The target is a jacalin-type lectin domain-containing protein from an asterid plant, and the sequence used here may be just one domain of it. The site is a stretch of beta strands and adjoining loops, where aromatic and aliphatic side chains lie among charged ones.

Target sequence: METQKMLIKLGSIENTQGEVWDHQGKTEVAEIFISYGDHVINFVQFLYVENECLVLSERQGSTTIGKFFTLVKLNYPDEFLTSITGTCGLHAGRIVVKSITFGTNQGVRGPFGNKNAGVNIVGDTVFNFLMGKDRQCFGGFHGSTIKGVLESIGVYVKPTTTPRKT

The binder is a helical miniprotein of 90 residues.

Starting design: MEDRRSRRRRRIDKKAFEQMVEYLEELLKRADLSDSDIEAVEEFKERLKEIGKGMGNDKEVLKVYQKLMKIIRKILEELERRKEEEEEEQ

Here is the predicted structure of the unmutated complex.
């Protein structure tokens, strides 16, 4: 109960064409599995920590590994997510996520996807979701998938400051 | 360094093993491994199947998971190296 109040959902899209998935409340990430191509994210899958147990989420996107596949091992518990950035836009007639970069308190993981991540391509949208510098700011991922690729991705953010550790 | 208490008490949901085996199987279809490496991976897969059926305590299961992730990471590094070599040869 204490962790669910005051979550802010960033990255919602209105006219979602794909299937929505939602990991609200999954606040601790140990590893990220990501498959991507030149213009799409084939899938993401997260290894969460829940009650000291490593719990693998459902694979979100394609059921097969695409052109590239990377294991993004975070130095959990010392390393935690602080931002997610990337691009989305039209590919094959659909809005898709084209690249993702995960920011942490220890650095940057990525970019994954379009080699021109962060470069303005006409018609593409850049997203930049800042969660904060404290471990407790990240409240889980959400997004949508369409035709075996990632259509959208976002995060939940807790607006409160770091709880006292004592 | 990781907190020893946190690492010692950490478990892994056995459902993760089924999906991690699937990753391994998908990557093996792409890999060009030697016959000895293939045999070693196939023997390891039998251990993973036993764990998926519920064998082993939490500590043993976590160690096997960590070994599985090391194997997968090695295969990915080899596949990336081959892609880079093929691109340079073109």
């Amino acid at each position: 109960m204490e962790t669910q109040k005051m979550l802010i959902k960033l990255g919602s899209i209105e006219n979602t064409q794909g299937e929505v998935w939602d990991h609200q409340g999954k606040t601790e990430v140990a590893e990220i599995f990501i498959s991507y191509g030149d213009h799409v994210i084939n899938f993401v899958q997260f290894l969460y920590v829940e009650n000291e147990c490593l719990v693998l989420s459902e694979r979100q996107g394609s059921t097969t590994i695409g052109k590239f596949f990377t294991l993004v091992k975070l130095n959990y518990p010392d390393e935690f997510l602080t931002s997610i950035t990337g691009t989305c836009g039209l590919h094959a007639g659909r809005i898709v996520v084209k690249s993702i970069t995960f920011g942490t308190n220890q650095g940057v993981r990525g970019p994954f996807g379009n080699k021109n991540a962060g470069v303005n391509i006409v018609g593409d949208t850049v997203f930049n979701f800042l969660m904060g510098k404290d471990r407790q700011c990240f409240g889980g991922f959400h997004g949508s998938t369409i035709k075996g690729v990632l259509e959208s991705i976002g995060v939940y953010v807790k607006p409160t400051t770091t709880p006292r550790k004592t | 360094m990781e907190d020893r208490r946190s690492r010692r008490r950490r478990r892994i949901d056995k459902k993760a093993f089924e999906q991690m085996v699937e990753y391994l199987e998908e990557l093996l279809k792409r890999a060009d491994l030697s016959d000895s490496d293939i045999e070693a991976v196939e023997e390891f897969k039998e251990r993973l199947k036993e764990i998926g059926k519920g064998m082993g305590n939490d500590k043993e299961v976590l160690k096997v998971y960590q070994k599985l992730m090391k194997i997968i990471r090695k295969i990915l590094e080899e596949l990336e190296r081959r892609k880079e070599e093929e691109e340079e040869e073109q």

All structures and outcomes here are computed, and none has been tested in the laboratory. Mutations always refer to the binder, and each mutant is built from and compared with the current lead, initially the starting design.

## Mutant 1

What does Gln19Lys + Arg30Glu do in helix 1?

Result: Computed binding goes down sharply, and the complex cannot be modelled reliably. In the lead, Gln19 hydrogen-bonds to target Gln45 and touches target Leu56, while Arg30 hydrogen-bonds to the backbone of target Ile65 and Gly66. Glutamate cannot donate such bonds and lysine adds a charge, so either mutation could be responsible.

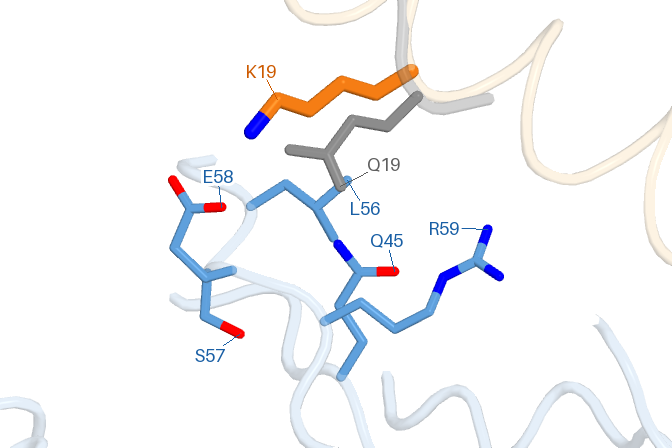
Gln19Lys overlaid on the lead's pose near target Gln45 and Leu56, with the old side chain gray, the new one orange and target residues blue. In every panel, a dashed line is a polar contact in that particular model; a bond that most other predictions lack is treated as absent in the text.

## Mutant 2

How does Glu2Gln + Leu76Tyr fare?

Result: There is a large drop in computed binding, with no dependable pose. Binder Glu2 has no lasting contact, whereas Leu76 in helix 3 rests on target Phe69 and Leu71. A bulky tyrosine may crowd that spot.

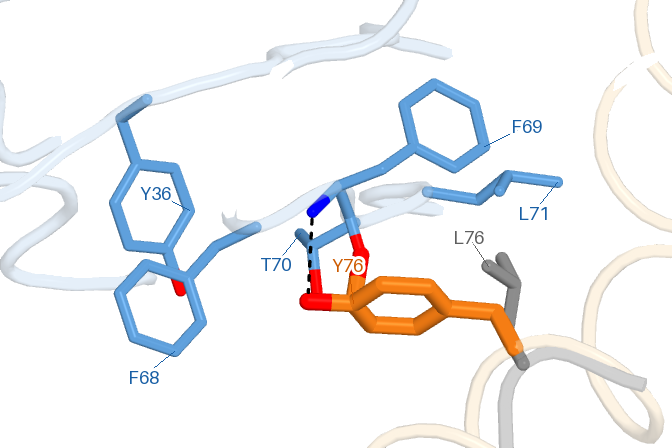
Leu76Tyr with target Phe69, Thr70 and Leu71.

## Mutant 3

What follows from Met20Gln + Arg73Thr, in helices 1 and 3?

Result: Computed binding falls steeply, leaving the binder's placement uncertain. Its Met20 normally covers target Phe33 and Leu56, and its Arg73 forms a salt bridge with target Glu31 while lying against target Leu71. Glutamine is a more polar cover, and threonine is short and uncharged, so both could hurt.

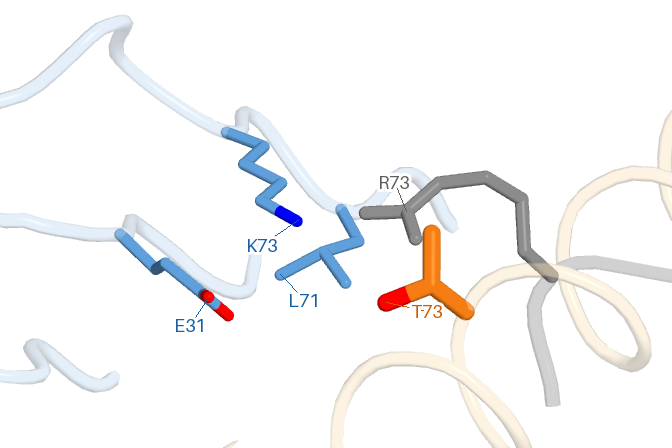
Arg73Thr with target Glu31, Leu71 and Lys73.

## Mutant 4

What is the effect of Arg11Phe + Leu76Gln?

Result: Computed binding goes far down, and no convincing complex emerges. Arg11, in the binder's N-terminal loop, forms backbone hydrogen bonds with target Glu52 and Leu54 and touches target Cys53. Phenylalanine could in principle keep those bonds, while glutamine brings an amide to the nonpolar target Phe69 and Leu71. Their effects cannot be separated.

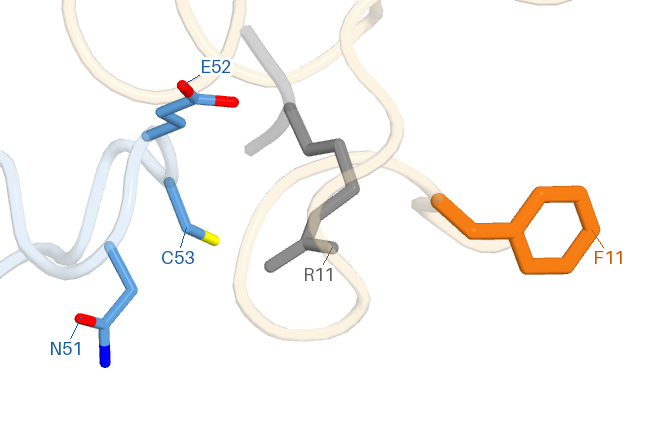
Arg11Phe overlaid on the lead's pose beside target Asn51, Glu52 and Cys53.

## Mutant 5

How does the binder respond to Arg30Trp + Tyr65Ile?

Result: The loss in computed binding is large, and the pose is unresolved. Tryptophan is unlikely to reproduce binder Arg30's hydrogen bonds to the target backbone. In helix 3, isoleucine may not reach target Leu47 as the tyrosine ring does.

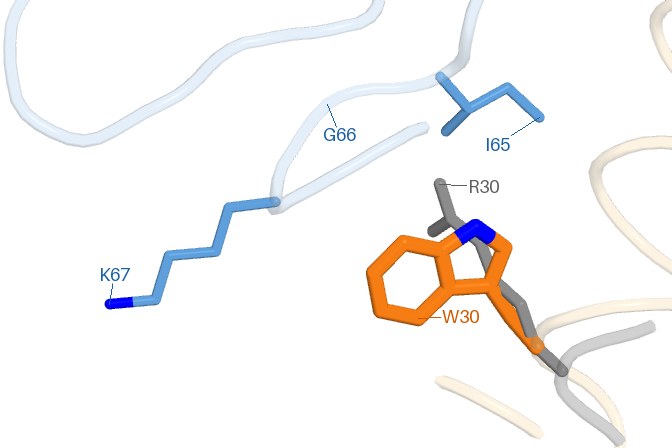
Arg30Trp with target Ile65, Gly66 and Lys67.

## Mutant 6

What happens with Arg10Gln + Arg73Trp?

Result: Computed binding drops heavily. The binder shifts, and its Gln10 only grazes target Glu52, where arginine lay against target Leu54 and Tyr76. Its Trp73 brushes target Thr70 and Leu71 without the salt bridge. Binder Arg11 also loses its backbone bond to target Glu52, and binder Ile72 leaves target Leu71.

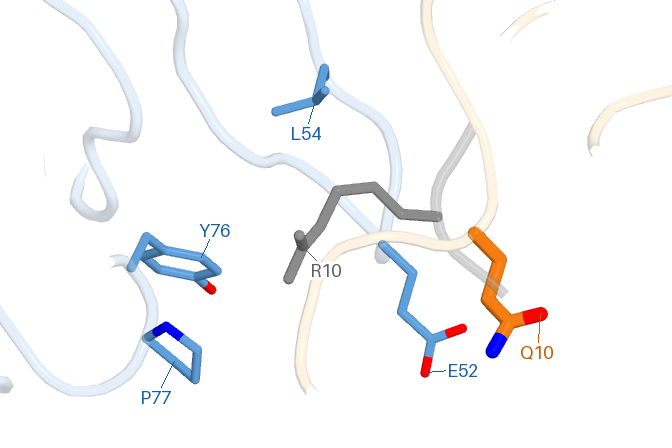
Arg10Gln with target Glu52, Leu54, Tyr76 and Pro77.

## Mutant 7

Where does Arg11Tyr + Arg73His leave the design?

Result: It ends up far lower in computed binding. Binder Tyr11 keeps target Cys53 and the backbone bond to target Leu54, but loses the bond to target Glu52, and binder Arg10 lifts off target Leu54 and Tyr76. Histidine, shorter than arginine and mostly neutral, makes no salt bridge with target Glu31.

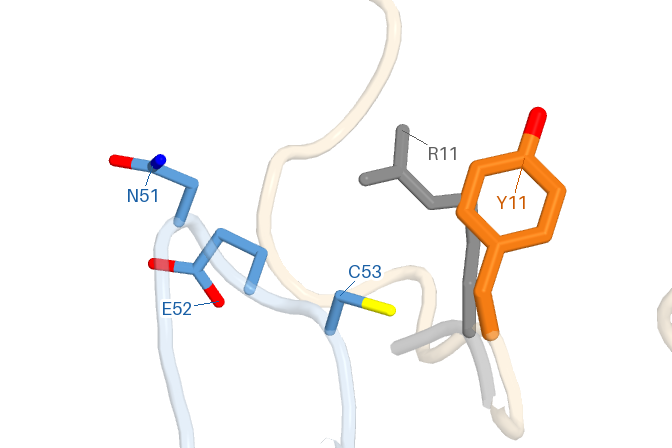
Arg11Tyr with target Asn51, Glu52 and Cys53.

## Mutant 8

What comes of Met1Lys + Arg73Gln?

Result: Down goes computed binding, by a wide margin and without a trustworthy pose. Binder Met1 has no stable contact, so suspicion falls on Arg73. Glutamine can hydrogen-bond but cannot pair charges with target Glu31. Every Arg73 replacement so far accompanies a large loss, suggesting that this salt bridge matters.

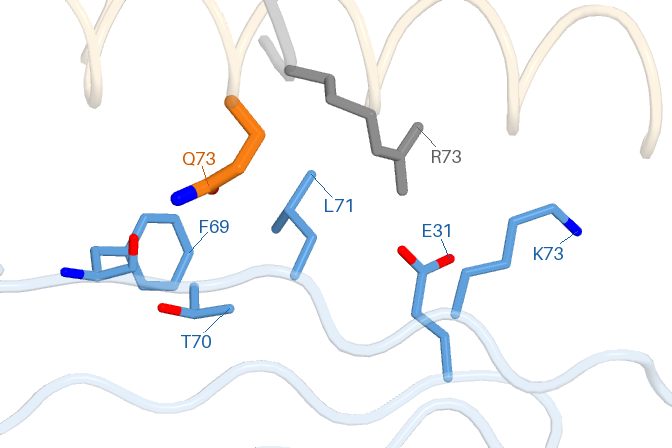
Arg73Gln overlaid on the lead's pose near target Glu31, Leu71 and Lys73.

## Mutant 9

How does Arg11Tyr + Ile12Leu play out in the N-terminal loop?

Result: Computed binding goes down. Binder Tyr11 still touches target Cys53, but the backbone bonds to target Glu52 and Leu54 are gone. Isoleucine sat against target Leu54, whereas leucine only skims target Leu47, Leu54 and Leu56. Binder Lys83 also loses its bond to the backbone of target Lys67. Side chains apparently influence how well this loop's backbone pairs with the target.

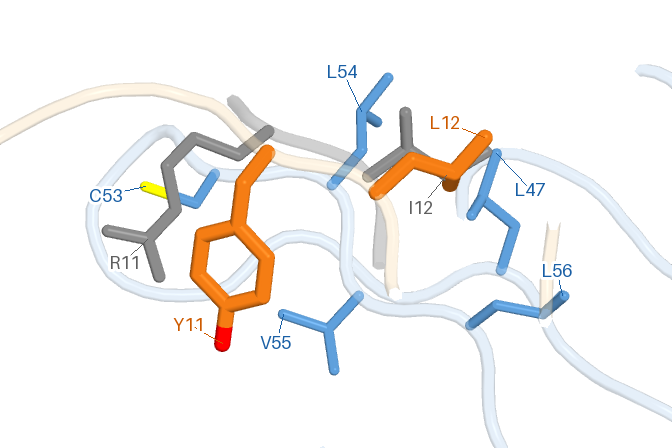
Arg11Tyr + Ile12Leu with target Cys53, Leu54 and Leu56, the old binder overlaid on the new pose.

## Mutant 10

What does Ala16Lys + Leu76Ile bring?

Result: It brings a steep decline in computed binding and no credible pose. Ala16 in helix 1 sits against target Leu56, where a long, charged lysine may not fit. Isoleucine at binder position 76 stays hydrophobic, but its branching could alter the fit against target Phe69 and Leu71.

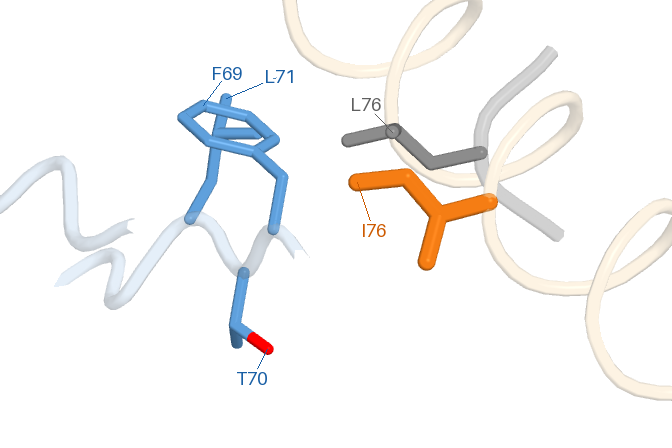
Leu76Ile with target Phe69, Thr70 and Leu71.

## Mutant 11

How does helix 3 take Met69Phe + Arg73Val?

Result: Computed binding goes down greatly, and the docking becomes uncertain. The binder's flexible Met69 fits against target Phe33 and Leu71, which a rigid ring may do less easily. Valine also removes the charge that pairs with target Glu31, so phenylalanine cannot be judged alone.

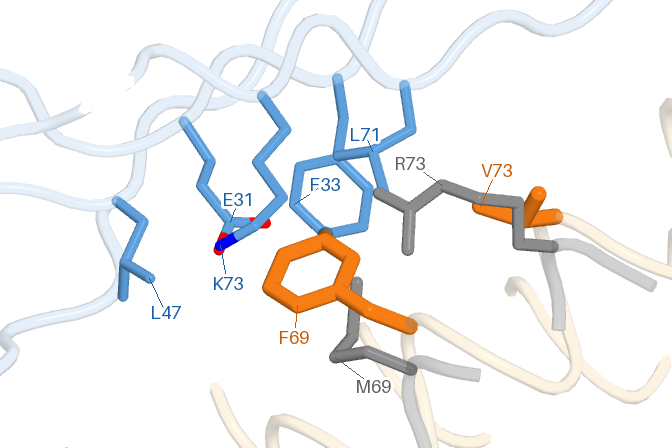
Met69Phe + Arg73Val with target Glu31, Phe33 and Leu71.

## Mutant 12

What is the outcome of Asp13Glu + Tyr23Glu?

Result: A large fall in computed binding comes with no reliable pose. Tyr23 in helix 1 nestles among target Phe33, Phe43, Arg59, Ile65 and Phe69 and hydrogen-bonds to target Gln45. Glutamate would put a charge in this largely nonpolar hollow, a likely cause. However, binder Asp13, whose backbone bonds to target Leu54, changes too.

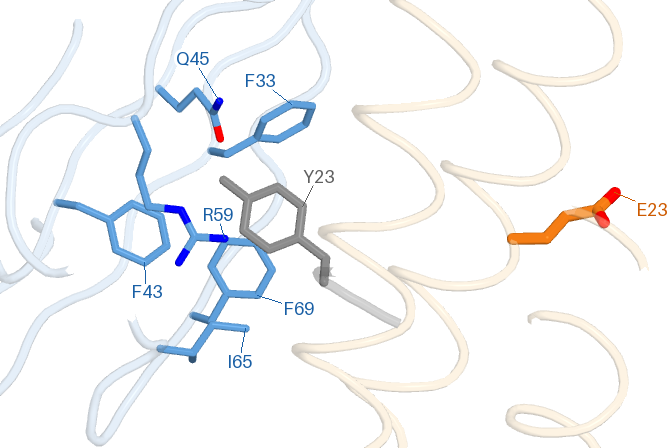
Tyr23Glu overlaid on the lead's pose among target Phe33, Phe43, Gln45, Arg59, Ile65 and Phe69.

## Mutant 13

What does Arg10Leu + Leu79Gln do?

Result: Computed binding goes up, and this mutant becomes the current lead. Binder Leu10 keeps target Leu54 and Tyr76 and adds target Glu52, plausibly because a compact hydrophobic side chain suits that patch. Position 79 in helix 3 has no lasting target contact either way, though an indirect effect is possible. Binder Tyr23 gains a hydrogen bond to target Arg59, while binder Arg30 loses one to the backbone of target Ile65.

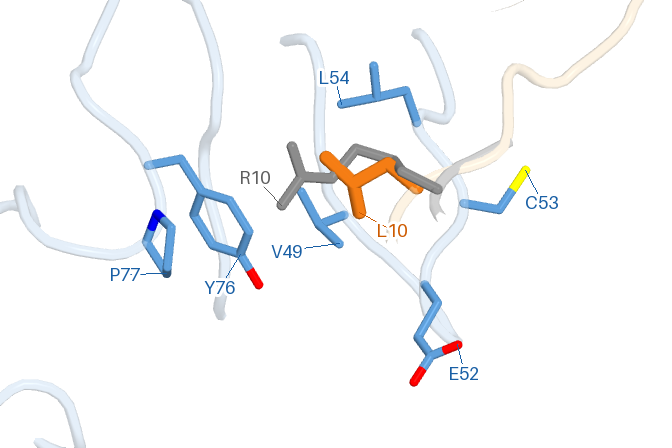
Arg10Leu with target Glu52, Leu54 and Tyr76.

## Mutant 14

How does Asp13Val + Glu87Phe compare with the current lead?

Result: Computed binding is much lower, and the binder finds no well-defined placement. Its Glu87 makes no regular contact, while its Asp13 pairs with the backbone of target Leu54 and touches target Val55. Valine may disfavor the loop shape needed for that pairing, although the contacts cannot establish this.

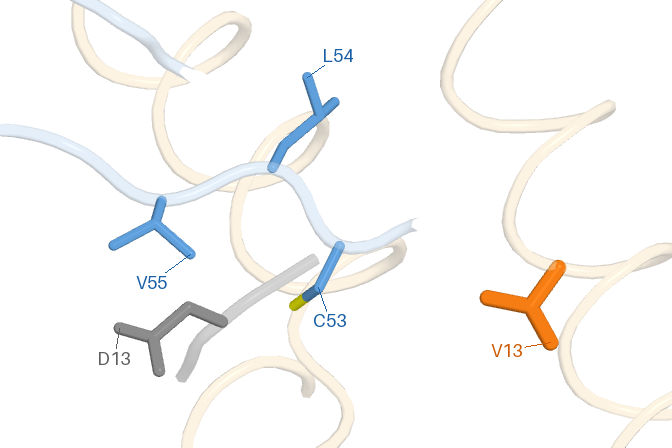
Asp13Val overlaid on the lead's pose beside target Cys53, Leu54 and Val55.

## Mutant 15

What changes with Leu76Met + Glu87Ala?

Result: Computed binding declines. Binder Met76 keeps target Phe69 and Leu71 and adds target Thr70, while binder Ala87 stays clear of the target. Binder Tyr65 picks up target Leu47, but binder Tyr23 loses its hydrogen bond to target Arg59. The local contacts offer no clear explanation for the decline.

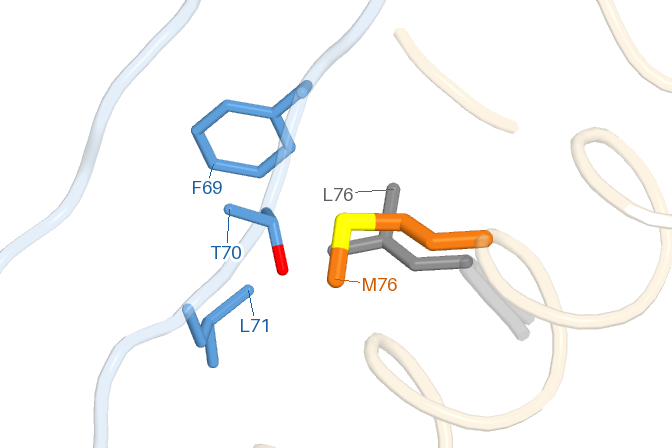
Leu76Met with target Phe69, Thr70 and Leu71.

## Mutant 16

What does Glu26Asn + Leu27Phe do in helix 1?

Result: The pair sends computed binding down. Binder Asn26 hardly reaches target Ile65, which glutamate lay against, while binder Phe27 adds target Ile65 to leucine's contact with target Phe69. Binder Tyr23 loses target Phe33, so the larger ring may be displacing a useful neighbor.

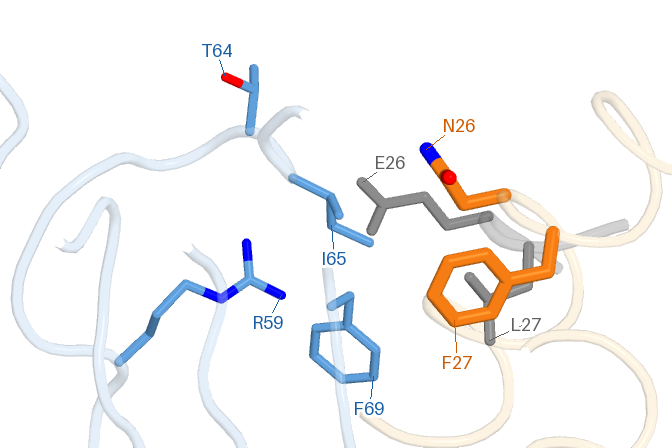
Glu26Asn + Leu27Phe with target Arg59, Ile65 and Phe69.

## Mutant 17

How does Arg9Glu + Leu76Ala turn out?

Result: Computed binding holds about level, and the current lead stays. Binder position 9 only brushes target Glu52 with either charge. Binder Ala76 keeps target Phe69 but gives up target Leu71. New hydrogen bonds, from binder Arg30 to the backbone of target Lys67 and from binder Glu80 to target Tyr36, may compensate, though binder Glu87 approaches the like-charged target Asp38. Leucine thus looks dispensable here, so the earlier losses may reflect awkward replacements or their partner mutations.

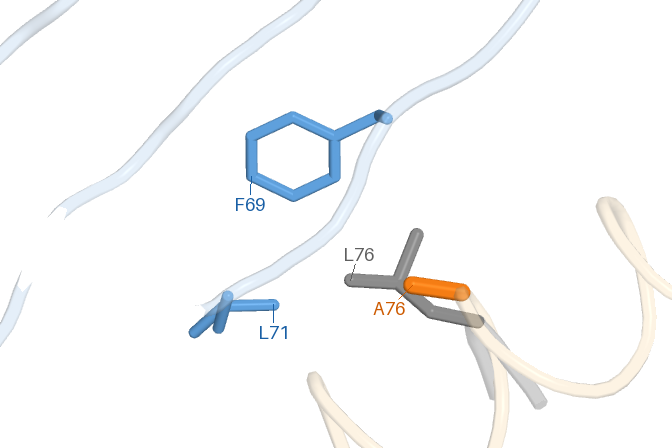
Leu76Ala with target Phe69 and Leu71.

## Mutant 18

What results from Tyr65Phe + Lys83Gln in helix 3?

Result: Computed binding goes up, making this the current lead. Binder Tyr65 touches target Leu54 in the previous lead, and Phe65 touches target Leu47 as well. A ring without a hydroxyl plausibly suits these leucines. Binder Gln83 rests on target Phe68, replacing lysine's hydrogen bond to the backbone of target Lys67. Either mutation could drive the gain, which comes despite binder Met20, Tyr23 and Leu27 losing target Leu56, Phe43 and Phe69, respectively.

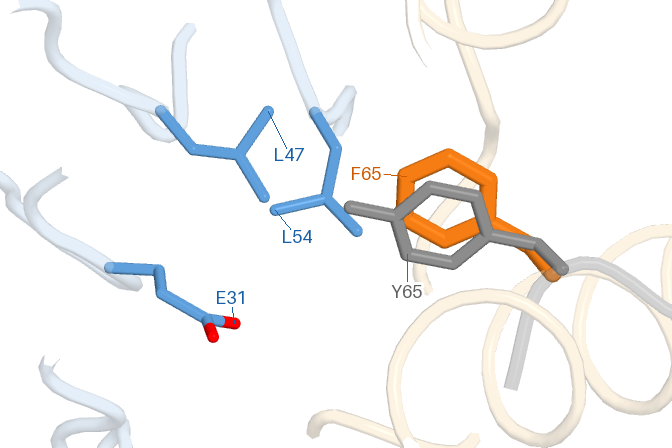
Tyr65Phe with target Glu31, Leu47 and Leu54.

## The overall best design

The best design carries Arg10Leu + Tyr65Phe + Leu79Gln + Lys83Gln. Its computed binding is far above the starting design's, and its interface is predicted with confidence.

Final sequence: MEDRRSRRRLRIDKKAFEQMVEYLEELLKRADLSDSDIEAVEEFKERLKEIGKGMGNDKEVLKVFQKLMKIIRKILEEQERRQEEEEEEQ

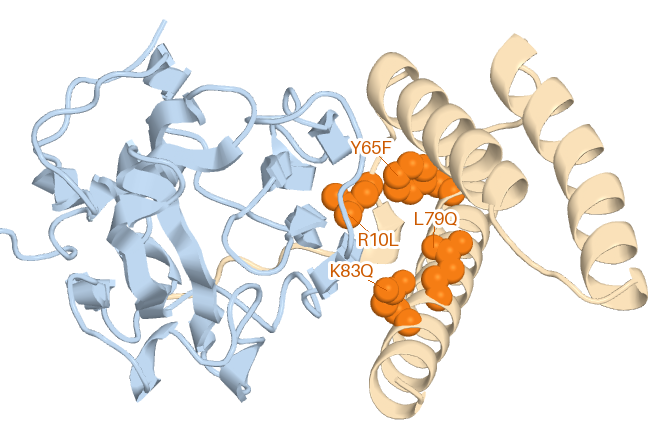
The whole final complex, with the target pale blue, the binder pale orange and side chains that differ from the start as orange spheres.

## What this target wants

Because the mutations come in pairs, preferences at single positions are inferences. In the binder's loop, the predictions favor leucine at position 10 against target Leu54 and Tyr76, followed by Arg11, Ile12 and Asp13, which present backbone hydrogen bonds to target Glu52 and Leu54.

In helix 1, they favor a small Ala16 against target Leu56, a hydrophobic Met20 on target Phe33, and Tyr23, whose ring fills a largely nonpolar hollow while bonding to target Gln45 and Arg59.

In helix 3, they favor phenylalanine at 65 against target Leu47 and Leu54, methionine at 69 on target Phe33, and, most consistently, the long, positive Arg73 opposite target Glu31. Leucine or alanine serves at binder position 76, and glutamine at 83 sits well on target Phe68.

The predictions argue against replacing the binder's Arg73 or Asp13, putting a ring at 11, placing charges at 16 or 23, or using larger, polar or beta-branched residues at 76. Extra contact alone does not ensure better computed binding.